The target is the transposon-encoded protein TnpV from Selenomonas.

Target sequence (possibly one domain of the protein): MPTGTEHGYWRSICKKYMQEQRADDWRYLLKIGRTDTFLNVVDQKFYEKEYSVPMEEYGVTEELKAKDPMAWIQCYNQVRAQIKERCSRTWKIFAQAMLIYSKRQESKLS

Starting nanobody, numbered sequentially along its chain: DVQLQASGGGSVQAGGSLRLSCVASQNISNMVSSGWYRQVPGSQRERVALIVDKFIYYAGSVEGRFTISRDNAKNSIYLQMNNLKPEDSAVYYCRADDDGTYWGQGTQVTVSS

In silico complex, binder last:
């Protein structure tokens, strides 16, 4: 069975990160009522980043699927794991940049 | 690894304009963030402008005067700097983030009064 990342995965790990390692920033987002918006932006960005990868460039092709369905599943799962590992190295950078943006926009309302 | 080449610095009188360019060795449309920082000797590198997905950040000191843009076809990030002030004098560095953080070599901007 091909495996993949569910909607909400990046939201969940981002929420944990914010609560455990960025508690002051998390408390700020709570104060201004923006926690769901922030988490959903991170989740949507990284879900789209994972699932926009052109799988055929990595050998996950209709030709392979027709020839050897088990090899196709194995290749698909391997490529998905690689993509997820790459995203795992970058989502914090994105989240931190989004915090910078969010704080700047809020400061303009005062 | 992504390599970034910054250019466009120089000397200009107050009120003048400069356009900085940063050319990337790889497709920049996949970067999670990119932007410009600046540093005056003896100080920490300060954030000037960022592109984060579809969102754009500017430091308050440059907002309204500087414009960041991206040209994916040319793998380039630009900083248009208008109405320059002596306080804008610094070495400007481009930065891009993907599976790591990559910096350009810097380009000097000097604004005389």
């Amino acid at each position: 069975m091909p495996t993949g990342t569910e909607h909400g995965y990046w939201r969940s790990i981002c929420k944990k990160y914010m609560q455990e390692q960025r508690a002051d920033d998390w408390r700020y987002l709570l104060k201004i009522g923006r926690t769901d918006t922030f988490l959903n932006v991170v989740d949507q960005k990284f879900y789209e980043k994972e699932y926009s990868v052109p799988m055929e460039e990595y050998g996950v092709t209709e030709e392979l699927k027709a020839k050897d369905p088990m090899a196709w599943i194995q290749c698909y799962n391997q490529v998905r794991a690689q993509i997820k590992e790459r995203c795992s190295r970058t989502w914090k950078i994105f989240a931190q940049a989004m915090l910078i943006y969010s704080k700047r926009q809020e400061s303009k309302l005062s | 690894d992504v390599q970034l080449q910054a250019s466009g610095g120089g000397s200009v009188q107050a009120g003048g304009s400069l356009r900085l360019s940063c050319v990337a060795s790889q497709n920049i449309s996949n970067m999670v963030s990119s932007g410009w920082y600046r540093q005056v000797p003896g100080s920490q590198r300060e954030r000037v402008a960022l592109i984060v997905d579809k969102f754009i950040y500017y430091a308050g000191s440059v907002e309204g005067r500087f414009t960041i843009s991206r040209d994916n076809a040319k793998n380039s990030i630009y900083l248009q700097m208008n109405n320059l002030k002596p306080e804008d004098s610094a070495v400007y560095y481009c930065r891009a983030d993907d599976d790591g953080t990559y910096w350009g070599q810097g380009t000097q901007v000097t604004v005389s009064s």

Every structure and binding effect described here comes from computation, and none has been measured.

## Round 1: Positions 58, 97 and 99

What do p.Tyr58Pro in CDR2 and p.Asp97Leu and p.Asp99Tyr in CDR3 do to the starting nanobody, our first parent?

Prediction: They are expected to hurt greatly. In the parent, the Tyr58 backbone hydrogen-bonds to target Arg104, Asp97 rests against target Ile93, and Asp99 forms a salt bridge with target Arg89. The variant cannot be placed reliably, perhaps because it loses that charge pair or because proline constrains the backbone.

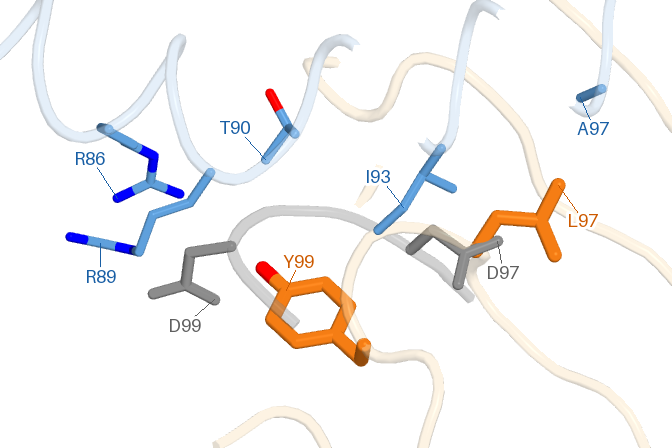
Binder changes p.Asp99Tyr and p.Asp97Leu are overlaid on the parent's pose, with old side chains gray, new ones orange and target residues, including Arg86, Arg89 and Ile93, blue. The close-ups each come from a single predicted structure, whose polar contacts are dashed; the text goes by what most predictions agree on, which may be fewer bonds.

## Round 2: Two tryptophans

How does CDR2 respond to p.Asp53Trp, p.Phe55Trp and p.Tyr58Ala?

Prediction: The variant is a poorer predicted binder, with no dependable pose. Tryptophan cannot reproduce the salt bridge from Asp53 to target Lys45, and a larger ring may fit less well where Phe55 meets target Met98 and Tyr101.

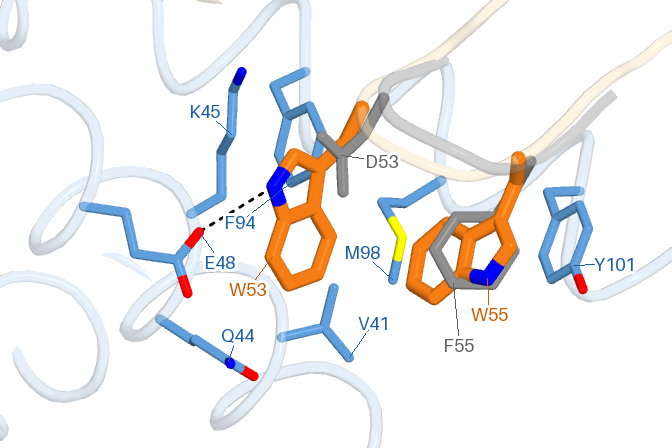
Changes p.Asp53Trp and p.Phe55Trp appear with target Lys45, Phe94, Met98 and Tyr101.

## Round 3: Positions 52, 53 and 58

What follows from p.Val52Leu, p.Asp53Glu and p.Tyr58Leu in CDR2?

Prediction: The set is computed to be highly unfavorable. The parent's Val52 sits against target Phe94, Ala97 and Met98, while Asp53 pairs with target Lys45. Both replacements preserve the chemistry but add length, so shape may matter, although there is no trustworthy pose to show the cause.

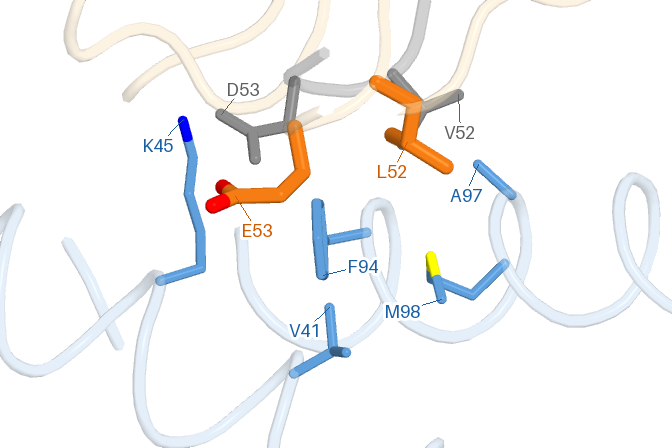
Changes p.Val52Leu and p.Asp53Glu are drawn with target Lys45, Phe94, Ala97 and Met98.

## Round 4: One change per loop

What if p.Ser33Gly in CDR1 joins p.Tyr57Ala in CDR2 and p.Asp97Asn in CDR3?

Prediction: This is a much poorer predicted binder, and its placement is uncertain. Alanine removes the Tyr57 ring that lies against target Ile100 and Arg104, a plausible cost. The other changes, both near target Ile93, may contribute.

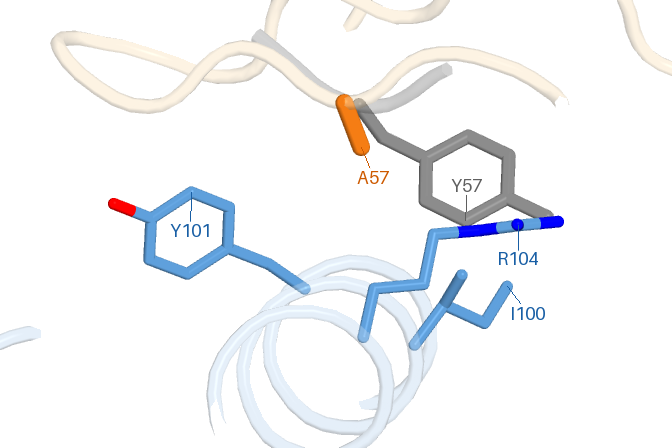
Change p.Tyr57Ala is shown with target Ile100, Tyr101 and Arg104.

## Round 5: Acidic side chains

How does the binder fare with p.Asn30Asp in CDR1 and p.Asp97Glu in CDR3?

Prediction: The pair is expected to hurt badly. In the parent, the Asn30 backbone hydrogen-bonds to target Lys49 and Asp97 touches target Ile93. Neither contact obviously forbids these changes, and without a reliable model of the complex the loss remains unexplained.

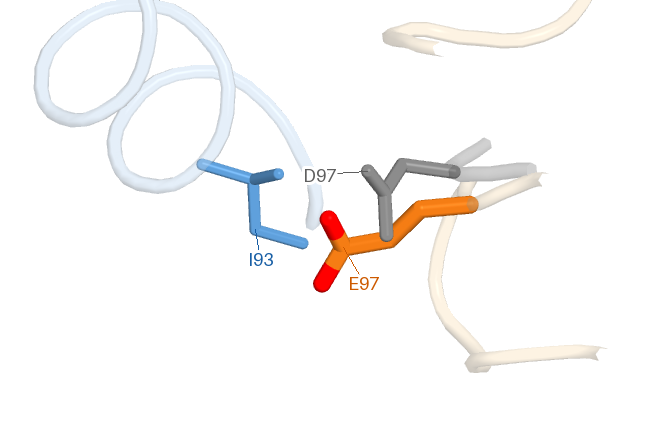
Change p.Asp97Glu appears beside target Ile93.

## Round 6: Positions 53, 55 and 57

What is the effect of p.Asp53Leu, p.Phe55Ile and p.Tyr57Asp in CDR2?

Prediction: They are computed to be strongly unfavorable, and no clear pose emerges. The binder gives up its acid for target Lys45 and the rings that cover target Met98, Ile100 and Tyr101. Any of these losses could matter.

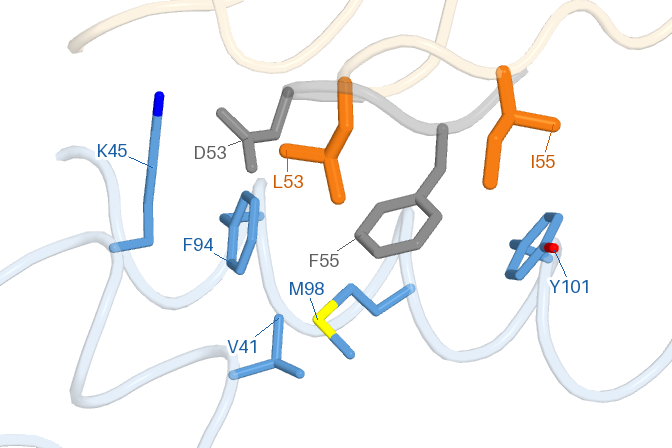
Changes p.Asp53Leu and p.Phe55Ile are shown with target Lys45, Phe94, Met98 and Tyr101.

## Round 7: A hydroxyl and a methylene

What comes of p.Phe55Tyr in CDR2 with p.Asp99Glu in CDR3?

Prediction: The pair is expected to help, and this design becomes the parent. Tyr55 keeps the ring contacts with target Met98 and Tyr101. Glu99 still lies against target Arg86 and pairs with target Arg89, and now also reaches target Thr90, although binder Asp98 loses its salt bridge to target Arg86. Extra reach with the same charge may explain the gain, but neither change is tested alone.

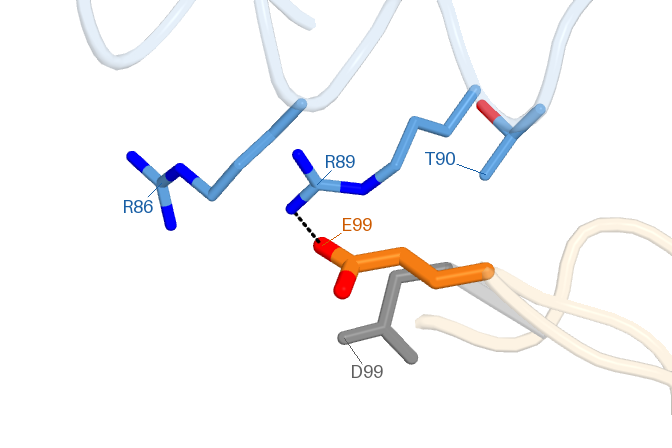
Change p.Asp99Glu is drawn with target Arg86, Arg89 and Thr90.

## Round 8: Positions 58 and 98

How does the new parent take p.Tyr58Ile and p.Asp98Trp?

Prediction: The result is a far poorer predicted binder. Tyr58 bonds to target Arg104 through its backbone, and Asp98 only grazes target Lys49, Arg89, Thr90 and Ile93. These contacts do not readily explain so large a drop, and the variant's pose is unresolved.

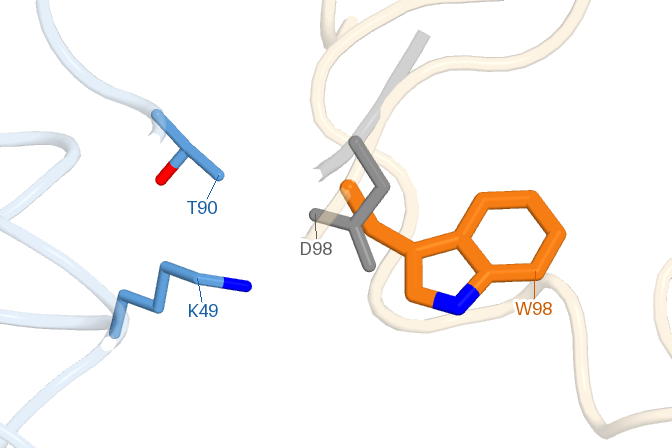
Change p.Asp98Trp appears with target Lys49 and Thr90.

## Round 9: Positions 53, 55 and 98

What happens with p.Asp53Tyr, p.Tyr55Val and p.Asp98Ala?

Prediction: They are expected to hurt severely, leaving no credible pose. Losing the Asp53 salt bridge to target Lys45 may contribute, and valine probably cannot span target Met98 and Tyr101 as Tyr55 does.

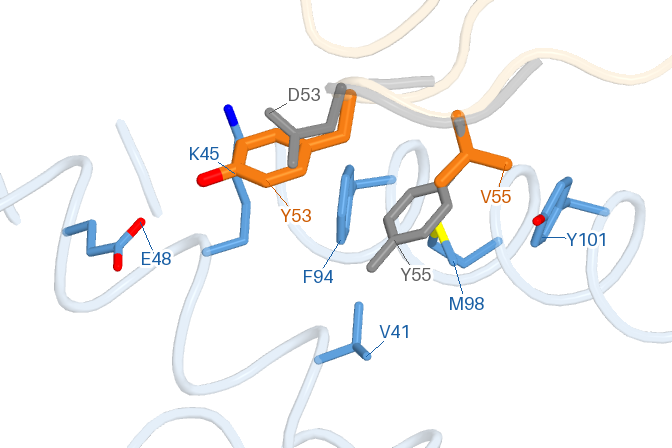
Changes p.Tyr55Val and p.Asp53Tyr are overlaid on the parent's pose near target Lys45, Met98 and Tyr101.

## Round 10: A ring at 97

What does p.Asp97Tyr do by itself in CDR3?

Prediction: It is computed to be very unfavorable. Asp97 lies against target Ile93, which might seem to invite a more hydrophobic partner, yet the variant has no convincing placement. The ring may be too bulky, or the negative charge may be useful.

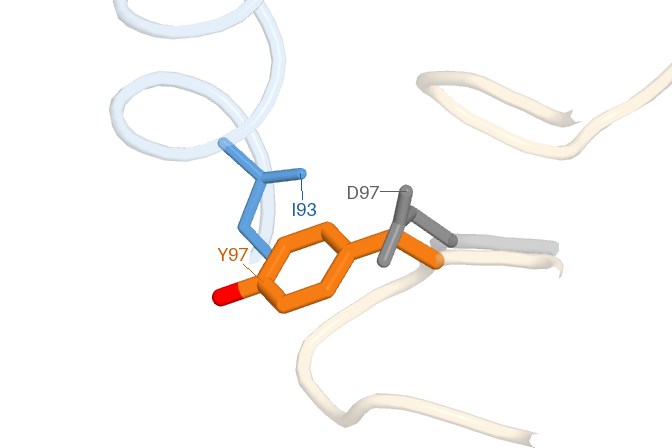
Change p.Asp97Tyr is superimposed on the parent's pose beside target Ile93.

## Round 11: Ring size at 57

Does p.Tyr57Trp in CDR2 help or hurt?

Prediction: It is expected to hurt. Tryptophan meets target Ile100, Tyr101 and Arg104 just as tyrosine does, and binder Leu50 gains contact with target Ala97. However, the backbone hydrogen bond from binder Tyr58 to target Arg104 disappears, suggesting that the larger ring disturbs its neighbor.

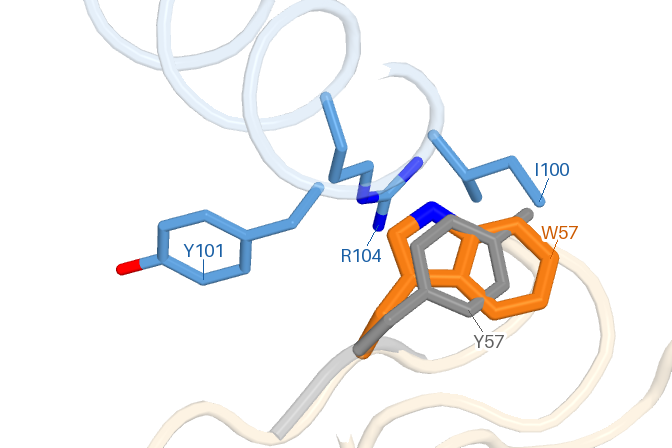
Change p.Tyr57Trp is shown with target Ile100, Tyr101 and Arg104.

## Round 12: Positions 33, 54 and 99

How do p.Ser33Tyr, p.Lys54Gln and p.Glu99Asp act together?

Prediction: They give a much poorer predicted binder with no settled pose. Ser33 lightly brushes target Ile93 and Ala97, where tyrosine may not fit, and shortening Glu99 could sacrifice its contact with target Thr90. Binder Lys54 has no consistent target partner to lose.

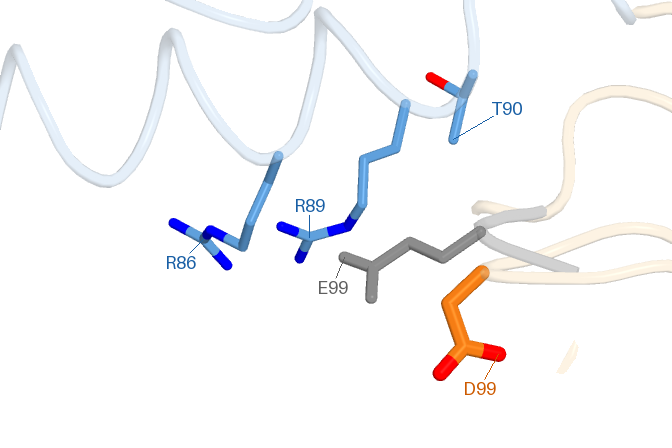
Change p.Glu99Asp is laid over the parent's pose near target Arg86, Arg89 and Thr90.

## Round 13: Positions 57, 98 and 99

Where do p.Tyr57Ala, p.Asp98Gln and p.Glu99Asp lead?

Prediction: The combination is computed to be strongly unfavorable and cannot be positioned with confidence. As in round 4, the ring against target Ile100 and Arg104 is gone. CDR3 also loses charge and reach near target Arg89, so the cost may be shared.

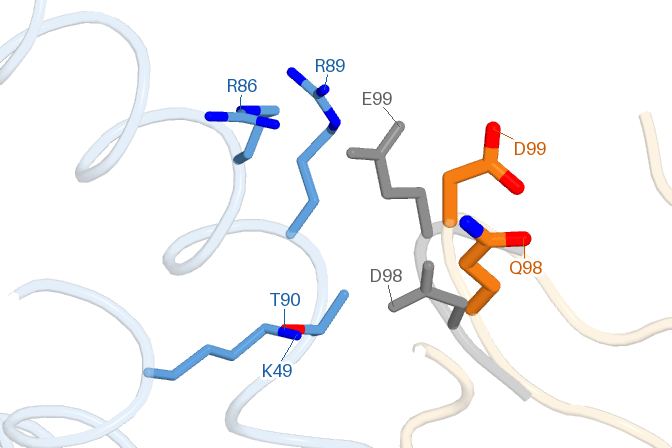
Changes p.Glu99Asp and p.Asp98Gln are overlaid on the parent's pose with target Lys49, Arg86, Arg89 and Thr90.

## Round 14: A ring at 98

What is the effect of p.Asp98Phe alone in CDR3?

Prediction: The variant is a poorer predicted binder. Phenylalanine only skims target Thr90 and Ile93 and lacks aspartate's slight contacts with target Lys49 and Arg89. Elsewhere, binder Leu50 gains target Ala97 while binder Tyr57 loses target Tyr101. An acid may suit these positively charged surroundings better.

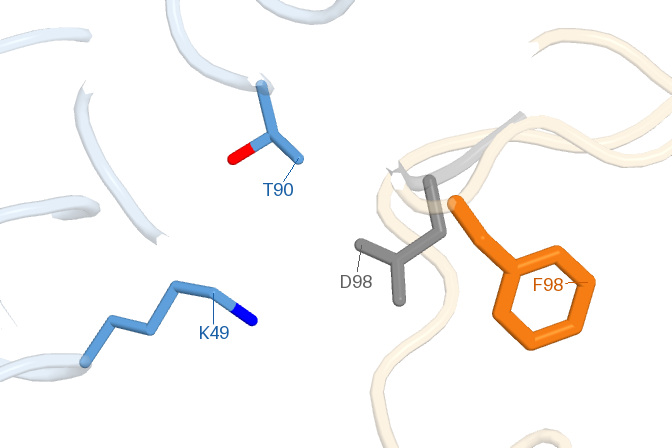
Change p.Asp98Phe is drawn with target Lys49 and Thr90.

## Round 15: A charge at 50

How does p.Leu50Arg in CDR2 fare?

Prediction: It is expected to hurt greatly. Leu50 makes only glancing contact with target Ile100, but arginine would bring a long, charged side chain toward that hydrophobic surface. This is a possible cause, though no reliable pose confirms it.

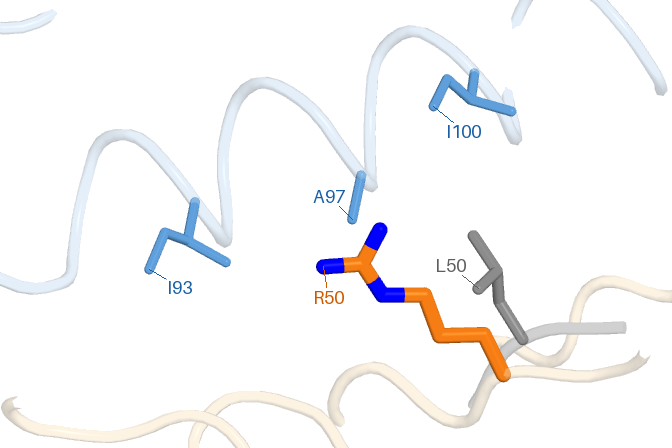
Change p.Leu50Arg appears with target Ile93, Ala97 and Ile100.

## Round 16: Positions 55 and 99

What do p.Tyr55Arg and p.Glu99Pro produce?

Prediction: They produce a far poorer predicted binder of uncertain orientation. Arginine replaces the ring against target Met98 and Tyr101, while proline removes the acid paired with target Arg89 and may reshape CDR3. Either could be responsible.

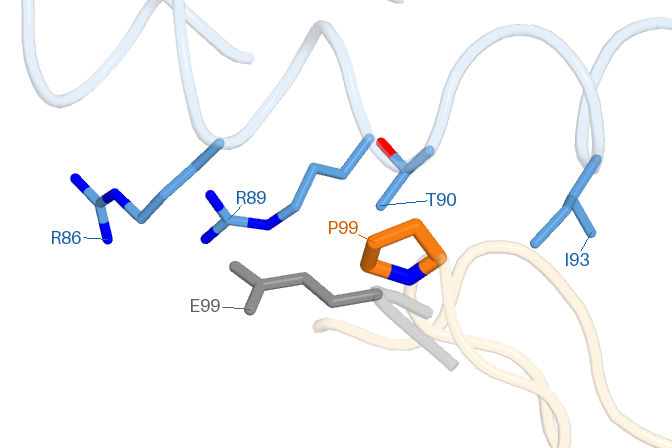
Change p.Glu99Pro is superimposed on the parent's pose near target Arg86, Arg89 and Thr90.

## Round 17: Positions 32 and 57

What if p.Val32Lys in CDR1 accompanies p.Tyr57Phe in CDR2?

Prediction: The pair is computed to be highly unfavorable, with no dependable pose. Val32 nestles against target Ile93 and Phe94, where burying a charge would probably be costly. Position 57 keeps a ring for target Ile100, Tyr101 and Arg104, but its missing hydroxyl could also count.

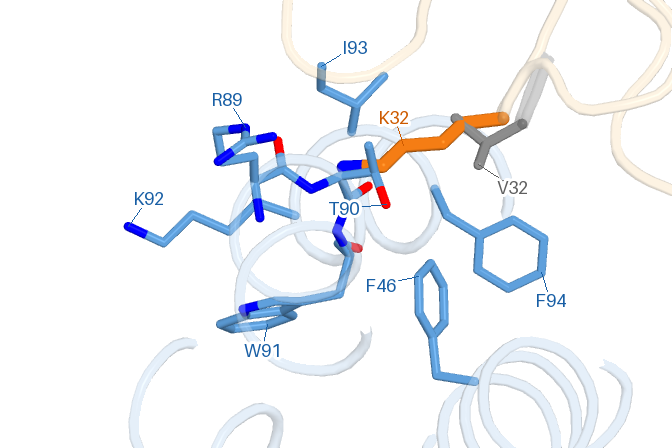
Change p.Val32Lys is laid over the parent's pose among target Phe46, Thr90, Ile93 and Phe94.

## Round 18: Valine at 33

What does p.Ser33Val do by itself in CDR1?

Prediction: It is computed to be favorable and is carried forward into a new parent. Where serine only brushes target Ile93 and Ala97, valine sits firmly against both. A small hydrophobic side chain appears to fill this nonpolar spot better than a hydroxyl does.

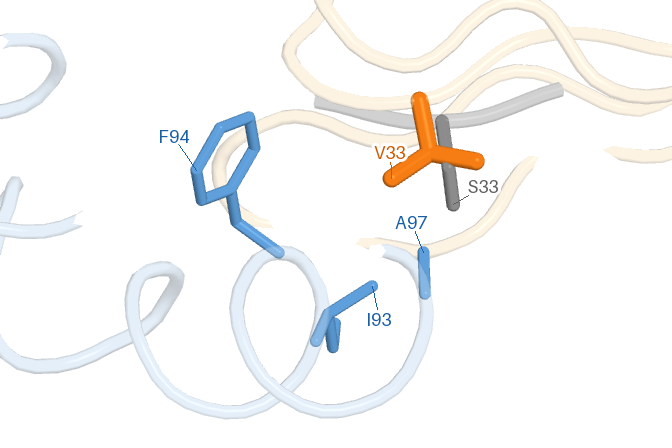
Change p.Ser33Val is shown with target Ile93, Phe94 and Ala97.

## Round 19: Positions 52, 58 and 97

How does the binder respond to p.Val52Phe, p.Tyr58Leu and p.Asp97Glu?

Prediction: It is a better predicted binder, and all three changes are kept. Phe52 retains valine's contacts with target Phe94, Ala97 and Met98 and adds target Tyr101. Leu58 preserves the backbone hydrogen bond to target Arg104, and Glu97 still meets target Ile93.

Elsewhere, binder Val32 trades target Lys49 for target Thr90 and Ile93, and binder Leu50 settles against target Ile100. Binder Asn30 loses its hydrogen bond to target Lys49, and binder Asp53 loses contact with target Phe94. Broader hydrophobic packing may explain the gain, but no single change can take the credit. Leu58 and Glu97 also occur in rounds 3 and 5, respectively, so a losing combination does not rule out each of its members.

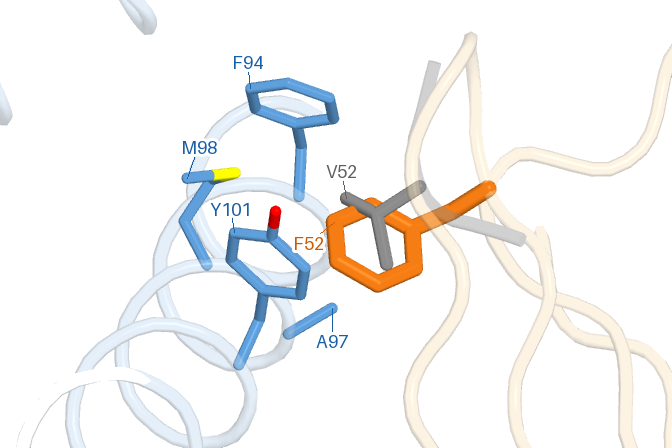
Change p.Val52Phe is drawn with target Phe94, Ala97, Met98 and Tyr101.

## The resulting design

The round 19 design is the best overall, a far better predicted binder than the start, with a confidently modelled interface. It carries p.Ser33Val, p.Val52Phe, p.Phe55Tyr, p.Tyr58Leu, p.Asp97Glu and p.Asp99Glu.

Final sequence: DVQLQASGGGSVQAGGSLRLSCVASQNISNMVVSGWYRQVPGSQRERVALIFDKYIYLAGSVEGRFTISRDNAKNSIYLQMNNLKPEDSAVYYCRAEDEGTYWGQGTQVTVSS

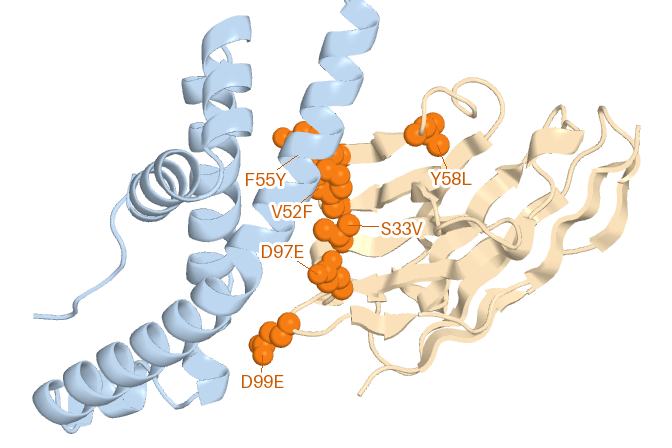
The whole final complex shows the target in pale blue and the binder in pale orange, with side chains that differ from the start as orange spheres.

## What this target wants

The predictions favor hydrophobic coverage of the target's helical surface at Ile93, Phe94, Ala97, Met98, Ile100 and Tyr101. The binder supplies it with compact valines at 32 and 33, leucine at 50, and the rings of Phe52, Tyr55 and Tyr57, while framework Arg47 also leans on target Ile100. Among the retained changes, only p.Ser33Val has a computed benefit on its own.

Around this patch, the predictions favor acids facing the target's basic residues: binder Asp53 with target Lys45, binder Glu99 with target Arg89, and binder framework Glu63 with target Arg104 and Lys108. Binder position 97 accommodates either acid beside target Ile93. Binder position 58 bonds to target Arg104 through its backbone, with either tyrosine or leucine.

Single changes argue against arginine at binder position 50, tryptophan at 57, tyrosine at 97 and phenylalanine at 98. With less certainty, because they come from combined changes, the predictions also disfavor lysine at 32, a bulky ring at 33, removing the acids at 53 and 99, and removing the rings at 55 and 57.